Target, the uncharacterized protein MJ0448 from Methanocaldococcus jannaschii: MIKILVDNTAYKKFFAQHGFSALIEINNKRILFDAGQNSITLRENLRLFNEKEGFDYIVLSHGHYDHCDGLKYVIENDLINGKVIAHKDAFLDKYAGNRYIGIDEEIKEYLLKKADLEIIEEPYKIDKDIIVSGYVPREYEYEMEEFQCIKDGKRVKDEVNDDMFLIAKGILITGCSHSGIINVVEYGKKLSEIKGVLGGFHLVGVSDNYLNRIVDYFKSQDFWIMPMHCTGFKALTKLSQLNNFVYGHVGKIIGI

Starting binder, a nanobody (VHH): QVQLVESGGGMVQPGGSLRLSCAASGFTFSDYAMSWVRRAPGKGPEWVSTISYSGGSTSYADSVKGRFTISRDNAKNTLYLQMNSLKPEDTALYYCARDEIYFEGYFDYWGQGTQVTVSS

A model of the two together, with the target as the first chain:
């Protein structure tokens, strides 16, 4: 079962916020994929789902605040029962222009010093039905927002090499797809059969040519899509016309 | 009720300093990132600075970097902006905002603002 905990759109009494989080419950494991932007939204949406238990795994799709900083709630309430899985670059100081967009420093310090942190670059199996991608190869051309990070004391372009996804019984879950959504899906197909793709496709601000290519790509696929979060309104208006589109929001429950 | 009340504005000569304060009430202050936003006469809002909920991370617009320092005191529910080396182009109404970045950087609650005027 997959529950959408944080998204830019919410159903009925759930709270919307810029960010992403999903709860995956499968094979007696509770996995938190991203934590959204802050404690209050994550806490209240968990409460509304009547979710009180801790998590056996936490997976960070990448090191941006709107995916990680809800971990304040999780840490303060002792809800980490097992491993935190991330790429090493998730912990870099990250910027969009002059704005810091990385993980909050107190959270980063906790994860690096106190958490049972599993750093990965290669595909990582939680069990036979659950795979975390690791680094996503950039085999297809894509458009990416200009990000920066600090490496070896120097400000450099951030390729967001920490962008990762999770597959649970053929459902691909992505945070923002900063490696390019086609690269995410095509790499996912090498790891598992794909029945559905959900999360942020990061199509806000992309060129019309690139957006049309993405629409054509998904039109030819035999799996459903649930684009959310950073996908963007313009992209949603086009993708929503595809036969395989599913509307996503906080409060959505996906059976698996 | 969420309330944000800015203070500490005034008139200052170029090169001078001011410290702005924002008193927060009606919510758990330490659960939210906070921002300063300014509006110069005849212009739209301009983001100035953001501080994380714990105070551990800060960011600044290019126009103020190195001159302004954002800080917070979670025990006092107060946000601060230390403004040094002020320039005439810093003249604006300064708002304290609860940072809810949602499509195009929307802030969900704003104060009434405090006026800063930099003139010789």
């Amino acid at each position: 079962m997959i529950k959408i905990l944080v998204d830019n759109t919410a159903y009925k009494k759930f709270f919307a916020q810029h960010g992403f989080s999903a709860l995956i419950e499968i094979n007696n494991k509770r996995i938190l994929f991203d934590a959204g932007q802050n404690s209050i939204t994550l806490r209240e949406n968990l409460r509304l789902f009547n979710e009180k238990e801790g998590f056996d795994y936490i997976v960070l799709s990448h090191g941006h605040y709107d995916h990680c900083d809800g971990l304040k709630y999780v840490i303060e309430n002792d809800l980490i029962n097992g491993k935190v899985i991330a790429h090493k670059d998730a912990f870099l100081d990250k910027y969009a222009g002059n704005r810091y967009i990385g993980i909050d420093e107190e959270i980063k310090e906790y994860l690096l010093k106190k958490a049972d942190l599993e750093i990965i670059e290669e595909p990582y199996k939680i069990d036979k039905d659950i795979i975390v991608s690791g680094y996503v190869p950039r085999e297809y051309e894509y458009e990416m927002e200009e990000f920066q990070c600090i490496k070896d004391g120097k400000r450099v372009k951030d390729e967001v090499n920490d962008d990762m996804f999770l597959i649970a019984k053929g459902i691909l879950i992505t945070g923002c797809s900063h490696s390019g959504i086609i690269n995410v899906v095509e790499y996912g197909k090498k790891l598992s059969e794909i029945k559905g793709v959900l999360g942020g496709f990061h199509l806000v601000g992309v060129s019309d040519n690139y957006l049309n290519r993405i629409v054509d790509y998904f039109k030819s696929q035999d799996f459903w899509i649930m684009p959310m979060h950073c996908t963007g309104f313009k992209a949603l208006t086009k993708l929503s016309q595809l036969n395989n589109f599913v509307y996503g929001h906080v409060g959505k429950i996906i059976g698996i | 009720q969420v309330q944000l009340v800015e203070s500490g504005g005034g008139m200052v000569q170029p090169g001078g300093s001011l410290r702005l304060s924002c008193a927060a009430s009606g919510f758990t202050f330490s659960d939210y990132a906070m921002s300063w936003v300014r509006r110069a006469p005849g212009k739209g809002p301009e983001w100035v600075s953001t501080i994380s909920y714990s105070g551990g991370s800060t960011s600044y617009a290019d126009s103020v970097k190195g001159r302004f320092t954002i800080s917070r005191d979670n025990a006092k529910n107060t946000l601060y902006l230390q403004m040094n080396s002020l320039k005439p182009e810093d003249t604006a109404l300064y708002y304290c905002a609860r940072d809810e970045i949602y499509f195009e950087g929307y802030f969900d609650y704003w104060g009434q603002g405090t006026q800063v005027t930099v003139s010789s």

The site is mostly loops, flanked by helices. It mixes basic target residues (Arg43, Lys72, Arg99), acidic ones (Asp69, Asp104, Glu106, Glu145) and rings (His18, Tyr65, Tyr100, Phe147). Numbering is sequential along each chain and follows no antibody scheme. Every structure and binding effect here is computed rather than measured.

The starting design, our first running best, has no reliably modelled placement on the target, so its residues have no contacts to assign. Variant 1 makes Thr50→Arg + Gly105→Ser + Tyr106→Gly, in CDR2 and CDR3. The calculation rates it just as poorly as the start. Adding a charge and removing a ring yields no defined pose, and the swaps are dropped.

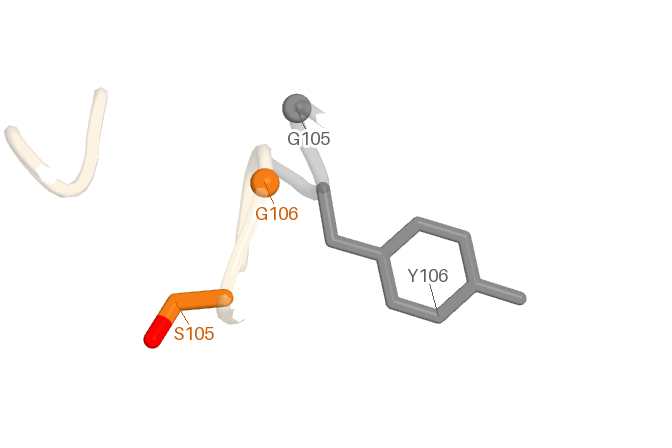
Binder swaps Tyr106→Gly + Gly105→Ser, with old side chains gray and new ones orange; target residues, blue in close-ups, are too distant to appear here. Here and below, any dashes link polar atoms that lie close in one sampled model; the discussion ignores those that don't recur across predictions.

Variant 2 combines a CDR1 swap with the same CDR3 pair: Ala33→Lys + Gly105→Ser + Tyr106→Gly. Predicted binding stays equally poor. There is still no dependable interface to interpret, and the start remains the running best.

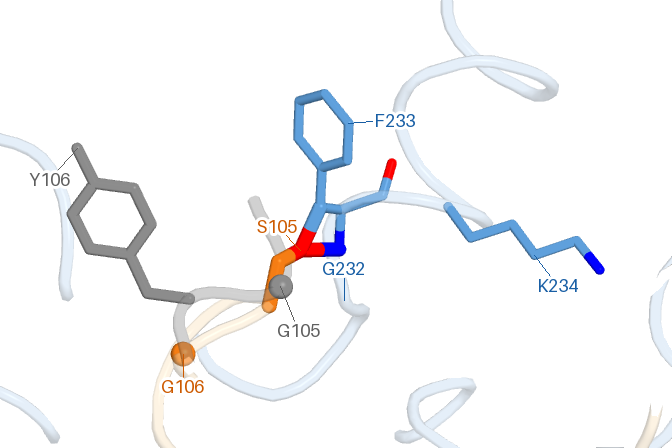
Binder swaps Gly105→Ser + Tyr106→Gly, with target Gly232, Phe233 and Lys234.

Variant 3 puts an acid in CDR2, with Ser59→Asp + Gly105→Ser + Tyr106→Gly. The change is computed to be neutral. The binder again finds no settled position, and nothing is carried forward.

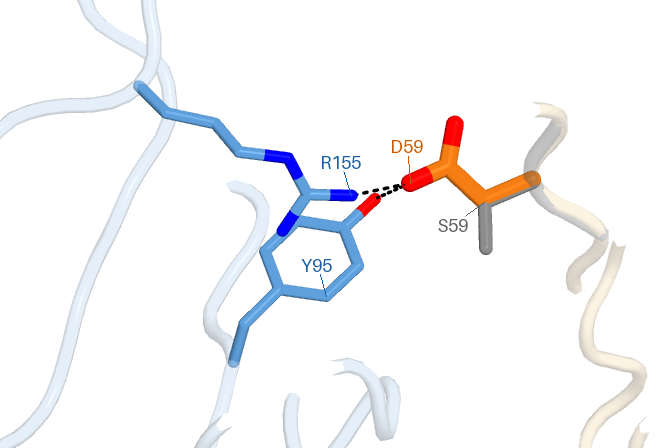
Binder swap Ser59→Asp, with target Tyr95 and Arg155.

Variant 4 alters all three CDRs of the start: Ser30→Asp + Ala33→Arg + Tyr53→Trp + Phe103→Tyr. It is predicted to boost binding greatly and becomes the running best.

A defined pose now appears. Binder Asp30 holds target Lys72 through a salt bridge and a backbone hydrogen bond, while Trp53 lies against target Asp69, Lys72, Asp104, Glu106 and Ile107. Charged side chains have nonpolar stems, which a broad indole may cover well. Binder Arg33 rests on target Tyr65 and hydrogen-bonds to the backbone of target Tyr100, despite the like charge of target Arg99 nearby. Binder Tyr103 makes no lasting contact. The first three swaps are the likelier contributors, though none is isolated.

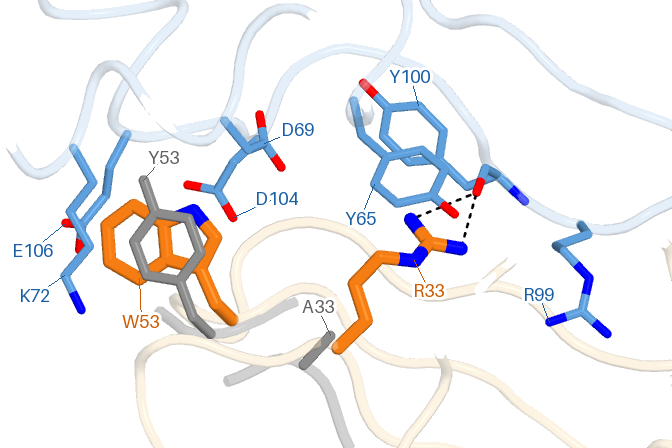
Binder swaps Tyr53→Trp + Ala33→Arg, with target Tyr65, Asp69, Lys72, Arg99, Tyr100, Asp104 and Glu106.

Variant 5 is Asp30→Ser + Trp53→Asp + Gly56→Asn + Glu100→Asn + Ile101→Asp. Binder Asp30 and Trp53 make the contacts just described, Gly56 grazes target Glu105, Glu100 brushes target Gln17, His18 and Gln37, and binder Ile101 leans on target Arg99. The calculation strongly disfavors this set, and it is discarded. No reliable pose survives. Losing the salt bridge and putting a carboxylate beside the target's acids are plausible causes, but the five swaps cannot be separated.

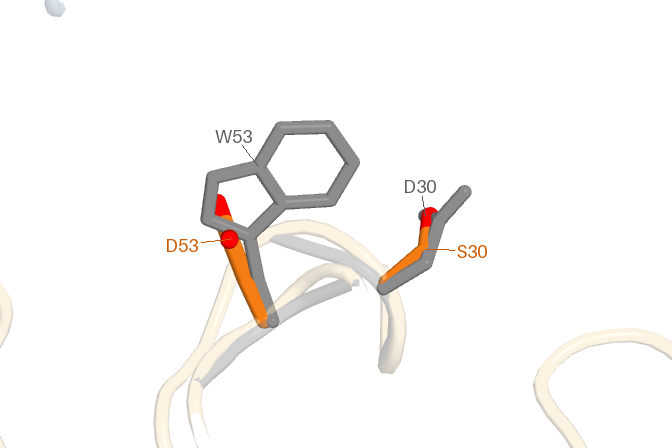
Binder swaps Trp53→Asp + Asp30→Ser, with no target residue near enough to draw.

Variant 6 is Asp31→Phe + Ser54→His + Ser59→Glu + Tyr102→Asn. In the running best, Asp31 touches target Ile40 and pairs with target Lys72. Binder Ser54 hydrogen-bonds to target Asp104 and touches Glu106, binder Ser59 fits against target Arg99 and Tyr100 and bonds to the latter's backbone, and binder Tyr102 has no stable partner. The set is computed to be highly unfavorable and is not kept. The pose becomes uncertain, perhaps because a salt bridge is gone and larger residues crowd the spaces the serines filled.

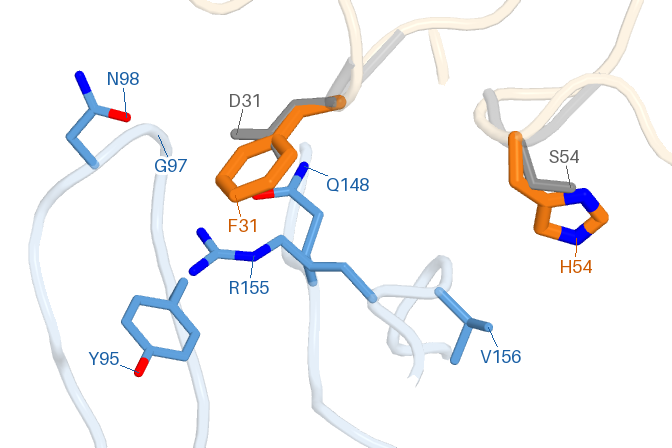
Binder swaps Asp31→Phe + Ser54→His, with target Tyr95, Gly97, Asn98, Gln148, Arg155 and Val156.

Variant 7 is Lys65→Glu + Ile101→Thr + Tyr102→Trp + Gly105→Ser + Tyr106→Gly. Framework Lys65 only skims target Asn98, binder Ile101 leans on target Arg99, and the other three have no persistent contacts. The calculation strongly favors this variant, and all five swaps enter the running best.

Binder Trp102 nestles among target Tyr65, Asp66, Ala96, Arg99, Ile101 and Phe147, with a hydrogen bond to Glu145 and a backbone bond to Arg99. Binder Thr101 touches and hydrogen-bonds to target His18, and its backbone also bonds to target Arg99. The unchanged binder Glu100 now meets target His18 and makes backbone bonds to target Gln37 and Tyr65. Binder positions 65, 105 and 106 gain no contacts, so the improvement probably comes from the large indole and its polar neighbor seating CDR3 together.

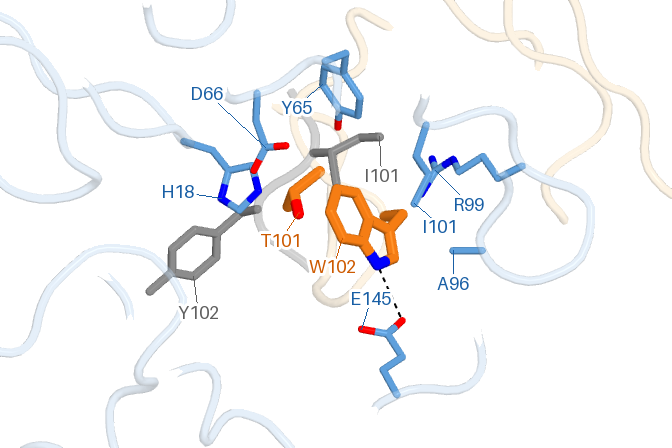
Binder swaps Tyr102→Trp + Ile101→Thr, with target His18, Tyr65, Asp66, Ala96, Arg99, Ile101 and Glu145.

Variant 8 is Thr28→Glu + Thr50→Val + Glu100→Gln. The two threonines lightly touch target Ile40 and Arg99, respectively, while binder Glu100 bonds to the backbone of target His18 in addition to the contacts above. The swaps are predicted to diminish binding sharply and are dropped. Binder Glu28 and Val50 only graze the target. Gln100 retains just the bond to target Gln37, and binder Trp102 loses its packing against target Arg99. An amide may be unable to anchor CDR3 as the carboxylate does, although the other swaps could share the cost.

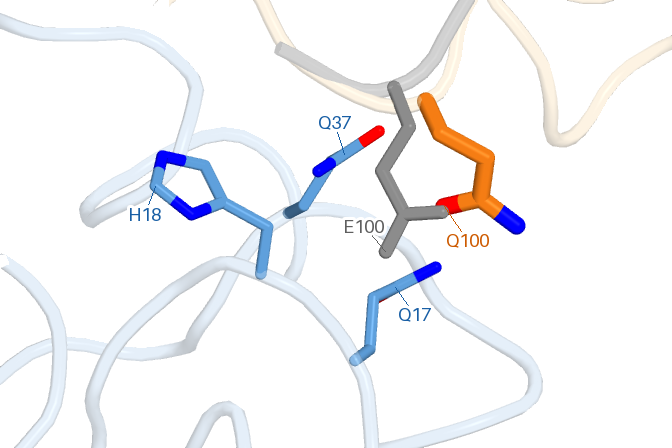
Binder swap Glu100→Gln, with target Gln17, His18 and Gln37.

Variant 9 makes Thr28→Glu + Ser35→Asn in CDR1, where Thr28 brushes target Ile40 and Ser35 has no regular contact. The pair is strongly disfavored by the calculation, so the running best stands. Binder Glu28 does settle on target Ile40 and form a salt bridge with Arg43, while Asn35 just reaches target Arg99. However, binder Glu100 loses its hold on target His18 and Tyr65. The larger residue at 35 may displace CDR3, a reminder to look beyond the swapped residues when judging a new salt bridge.

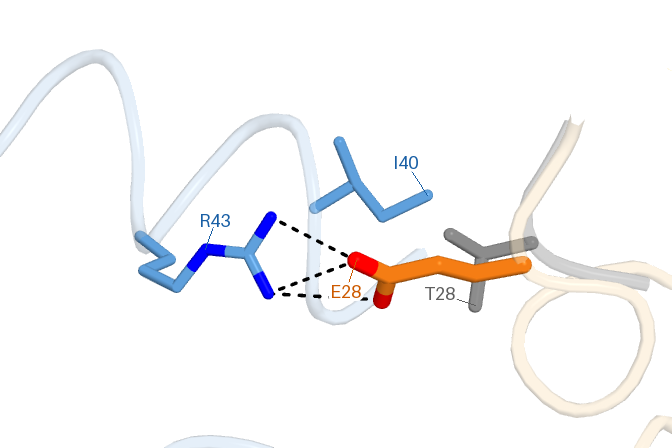
Binder swap Thr28→Glu, with target Ile40 and Arg43.

Variant 10 is Thr28→Glu + Arg33→Lys + Thr50→Arg. Both threonines make marginal contacts, whereas binder Arg33 engages target Tyr65 and the Tyr100 backbone. The result is computed to be very unfavorable and is set aside. With no trustworthy pose, the reason is conjecture: lysine lacks arginine's flat, multiply bonding guanidinium, and binder Arg50 would add bulk and positive charge near target Arg99.

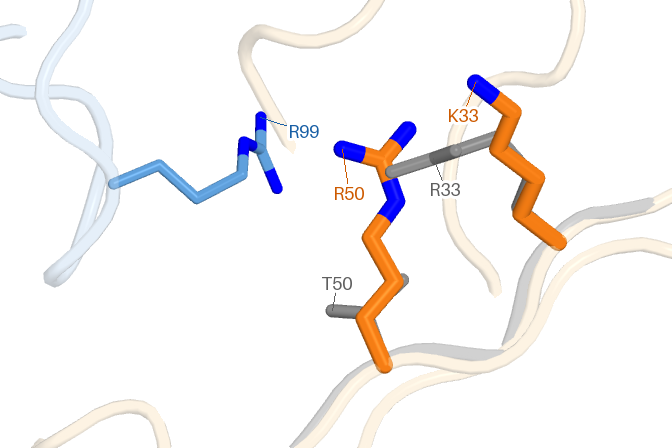
Binder swaps Arg33→Lys + Thr50→Arg, with target Arg99.

Variant 11 is Thr28→Glu + Glu65→Tyr + Tyr103→His. Binder Thr28 and Glu65 skim target Ile40 and Asn98, respectively. In the running best, Tyr103 lies against target His18 and Val204 and hydrogen-bonds to the histidine. This set is predicted to boost binding, and all three swaps are carried forward.

Binder Glu28 again meets target Ile40 and Arg43, and nearby Asp31 gains packing with target Asn38 and a bond to the Ser39 backbone. Binder His103 hydrogen-bonds to target Glu145, while the binder's new Tyr65 has no consistent contact. A better seated CDR1 and the smaller ring at 103 may both help. Since Glu28 also appears in three disfavored variants, its companions there probably account for those losses.

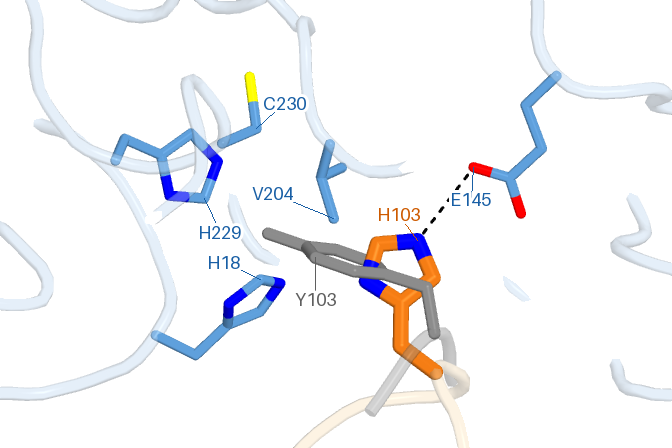
Binder swap Tyr103→His, with target His18, Glu145, Val204, His229 and Cys230.

Variant 12 is the single swap Tyr32→His, at a residue that glances off target Gln17, Asn38 and Ile40. Predicted binding is essentially unchanged, and the running best keeps tyrosine. His32 grazes only target Asn38. Binder Ser59 gains contact with target Tyr95 and binder Glu100 a bond to target Gln17, while His103 loses its bond to target Glu145. These shifts may offset one another, or each may matter little.

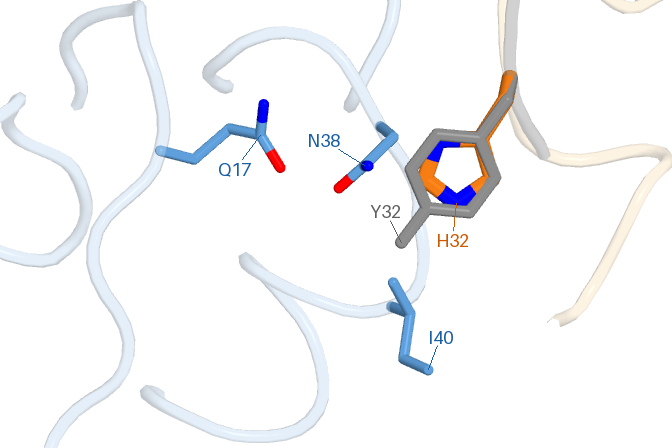
Binder swap Tyr32→His, with target Gln17, Asn38 and Ile40.

Variant 13 is Thr58→His + His103→Tyr. Binder Thr58 hardly reaches target Tyr100, and His103 bonds to target Glu145. The calculation disfavors the pair, and neither is kept. His58 finds no stable partner, and Tyr103 returns to target His18 and Val204 without the Glu145 bond. Binder Trp102 gains contacts, but Asp31 loses target Asn38 and Ser39, binder Ser57 loses its bond to the target Glu105 backbone, and binder Arg33 sits close to target Arg99. This fits a preference for histidine at 103, though His58 could be responsible.

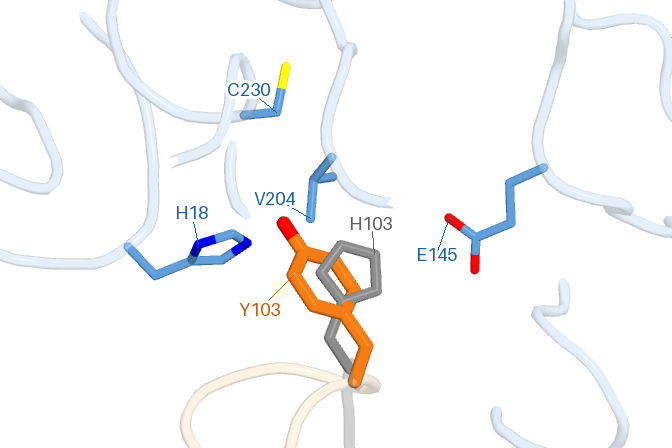
Binder swap His103→Tyr, with target His18, Glu145, Val204 and Cys230.

Variant 14 is Thr101→Val, replacing a hydroxyl with a methyl on a residue that hydrogen-bonds to target His18 and, through its backbone, to target Arg99. It is predicted to diminish binding, so threonine stays. Valine keeps the packing and the backbone bond but loses the hydrogen bond to His18, and new contacts from binder Tyr32, Trp102 and His103 do not compensate. Because the two side chains are so similar in shape, the hydroxyl is the likely difference.

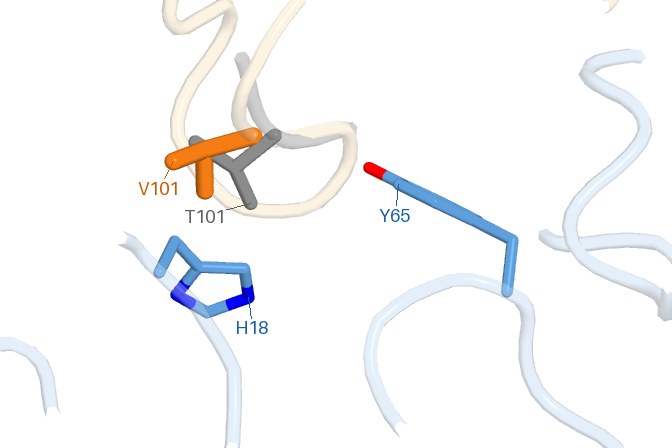
Binder swap Thr101→Val, with target His18 and Tyr65.

The overall best is variant 11: QVQLVESGGGMVQPGGSLRLSCAASGFEFDDYRMSWVRRAPGKGPEWVSTISWSGGSTSYADSVYGRFTISRDNAKNTLYLQMNSLKPEDTALYYCARDETWHESGFDYWGQGTQVTVSS

It carries Thr28→Glu + Ser30→Asp + Ala33→Arg + Tyr53→Trp + Lys65→Tyr + Ile101→Thr + Tyr102→Trp + Phe103→His + Gly105→Ser + Tyr106→Gly. The calculation favors it far above the start, with moderate confidence in the modelled interface.

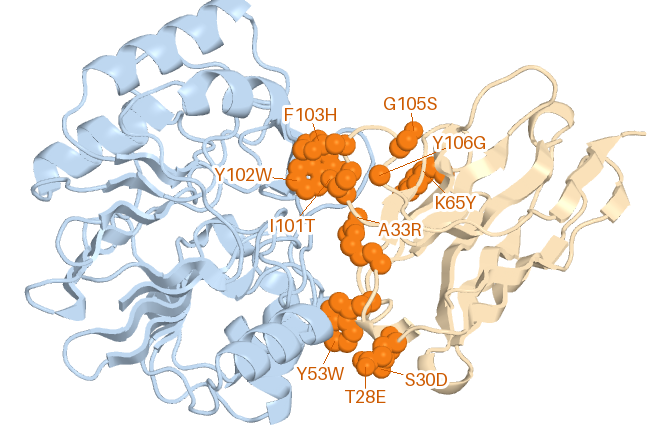
The whole final complex, with the target pale blue, the binder pale orange and side chains that differ from the start as orange spheres.

The predictions favor a binder with two large aromatic anchors: Trp53 against the target patch around Lys72 and Asp104, and Trp102 among target Tyr65, Arg99 and Phe147. Acids at binder positions 28, 30 and 31 complement target Arg43 and Lys72, and binder Asp99 pairs with target Arg99. Arginine at binder position 33 spans target Tyr65 and Tyr100, while small serines at 52, 54, 57 and 59 supply the hydrogen bonds of CDR2. In CDR3, the favored pattern is a carboxylate at 100 and a hydroxyl at 101 facing target His18, with histidine at 103 near target Glu145.

The predictions argue against a nonpolar replacement for binder Thr101, as tested with valine alone. More tentatively, since these swaps come in groups, they argue against an acid at binder position 53, removing the acids at 30, 31 or 100, lysine at 33, and larger side chains at 35, 50, 54 or 59.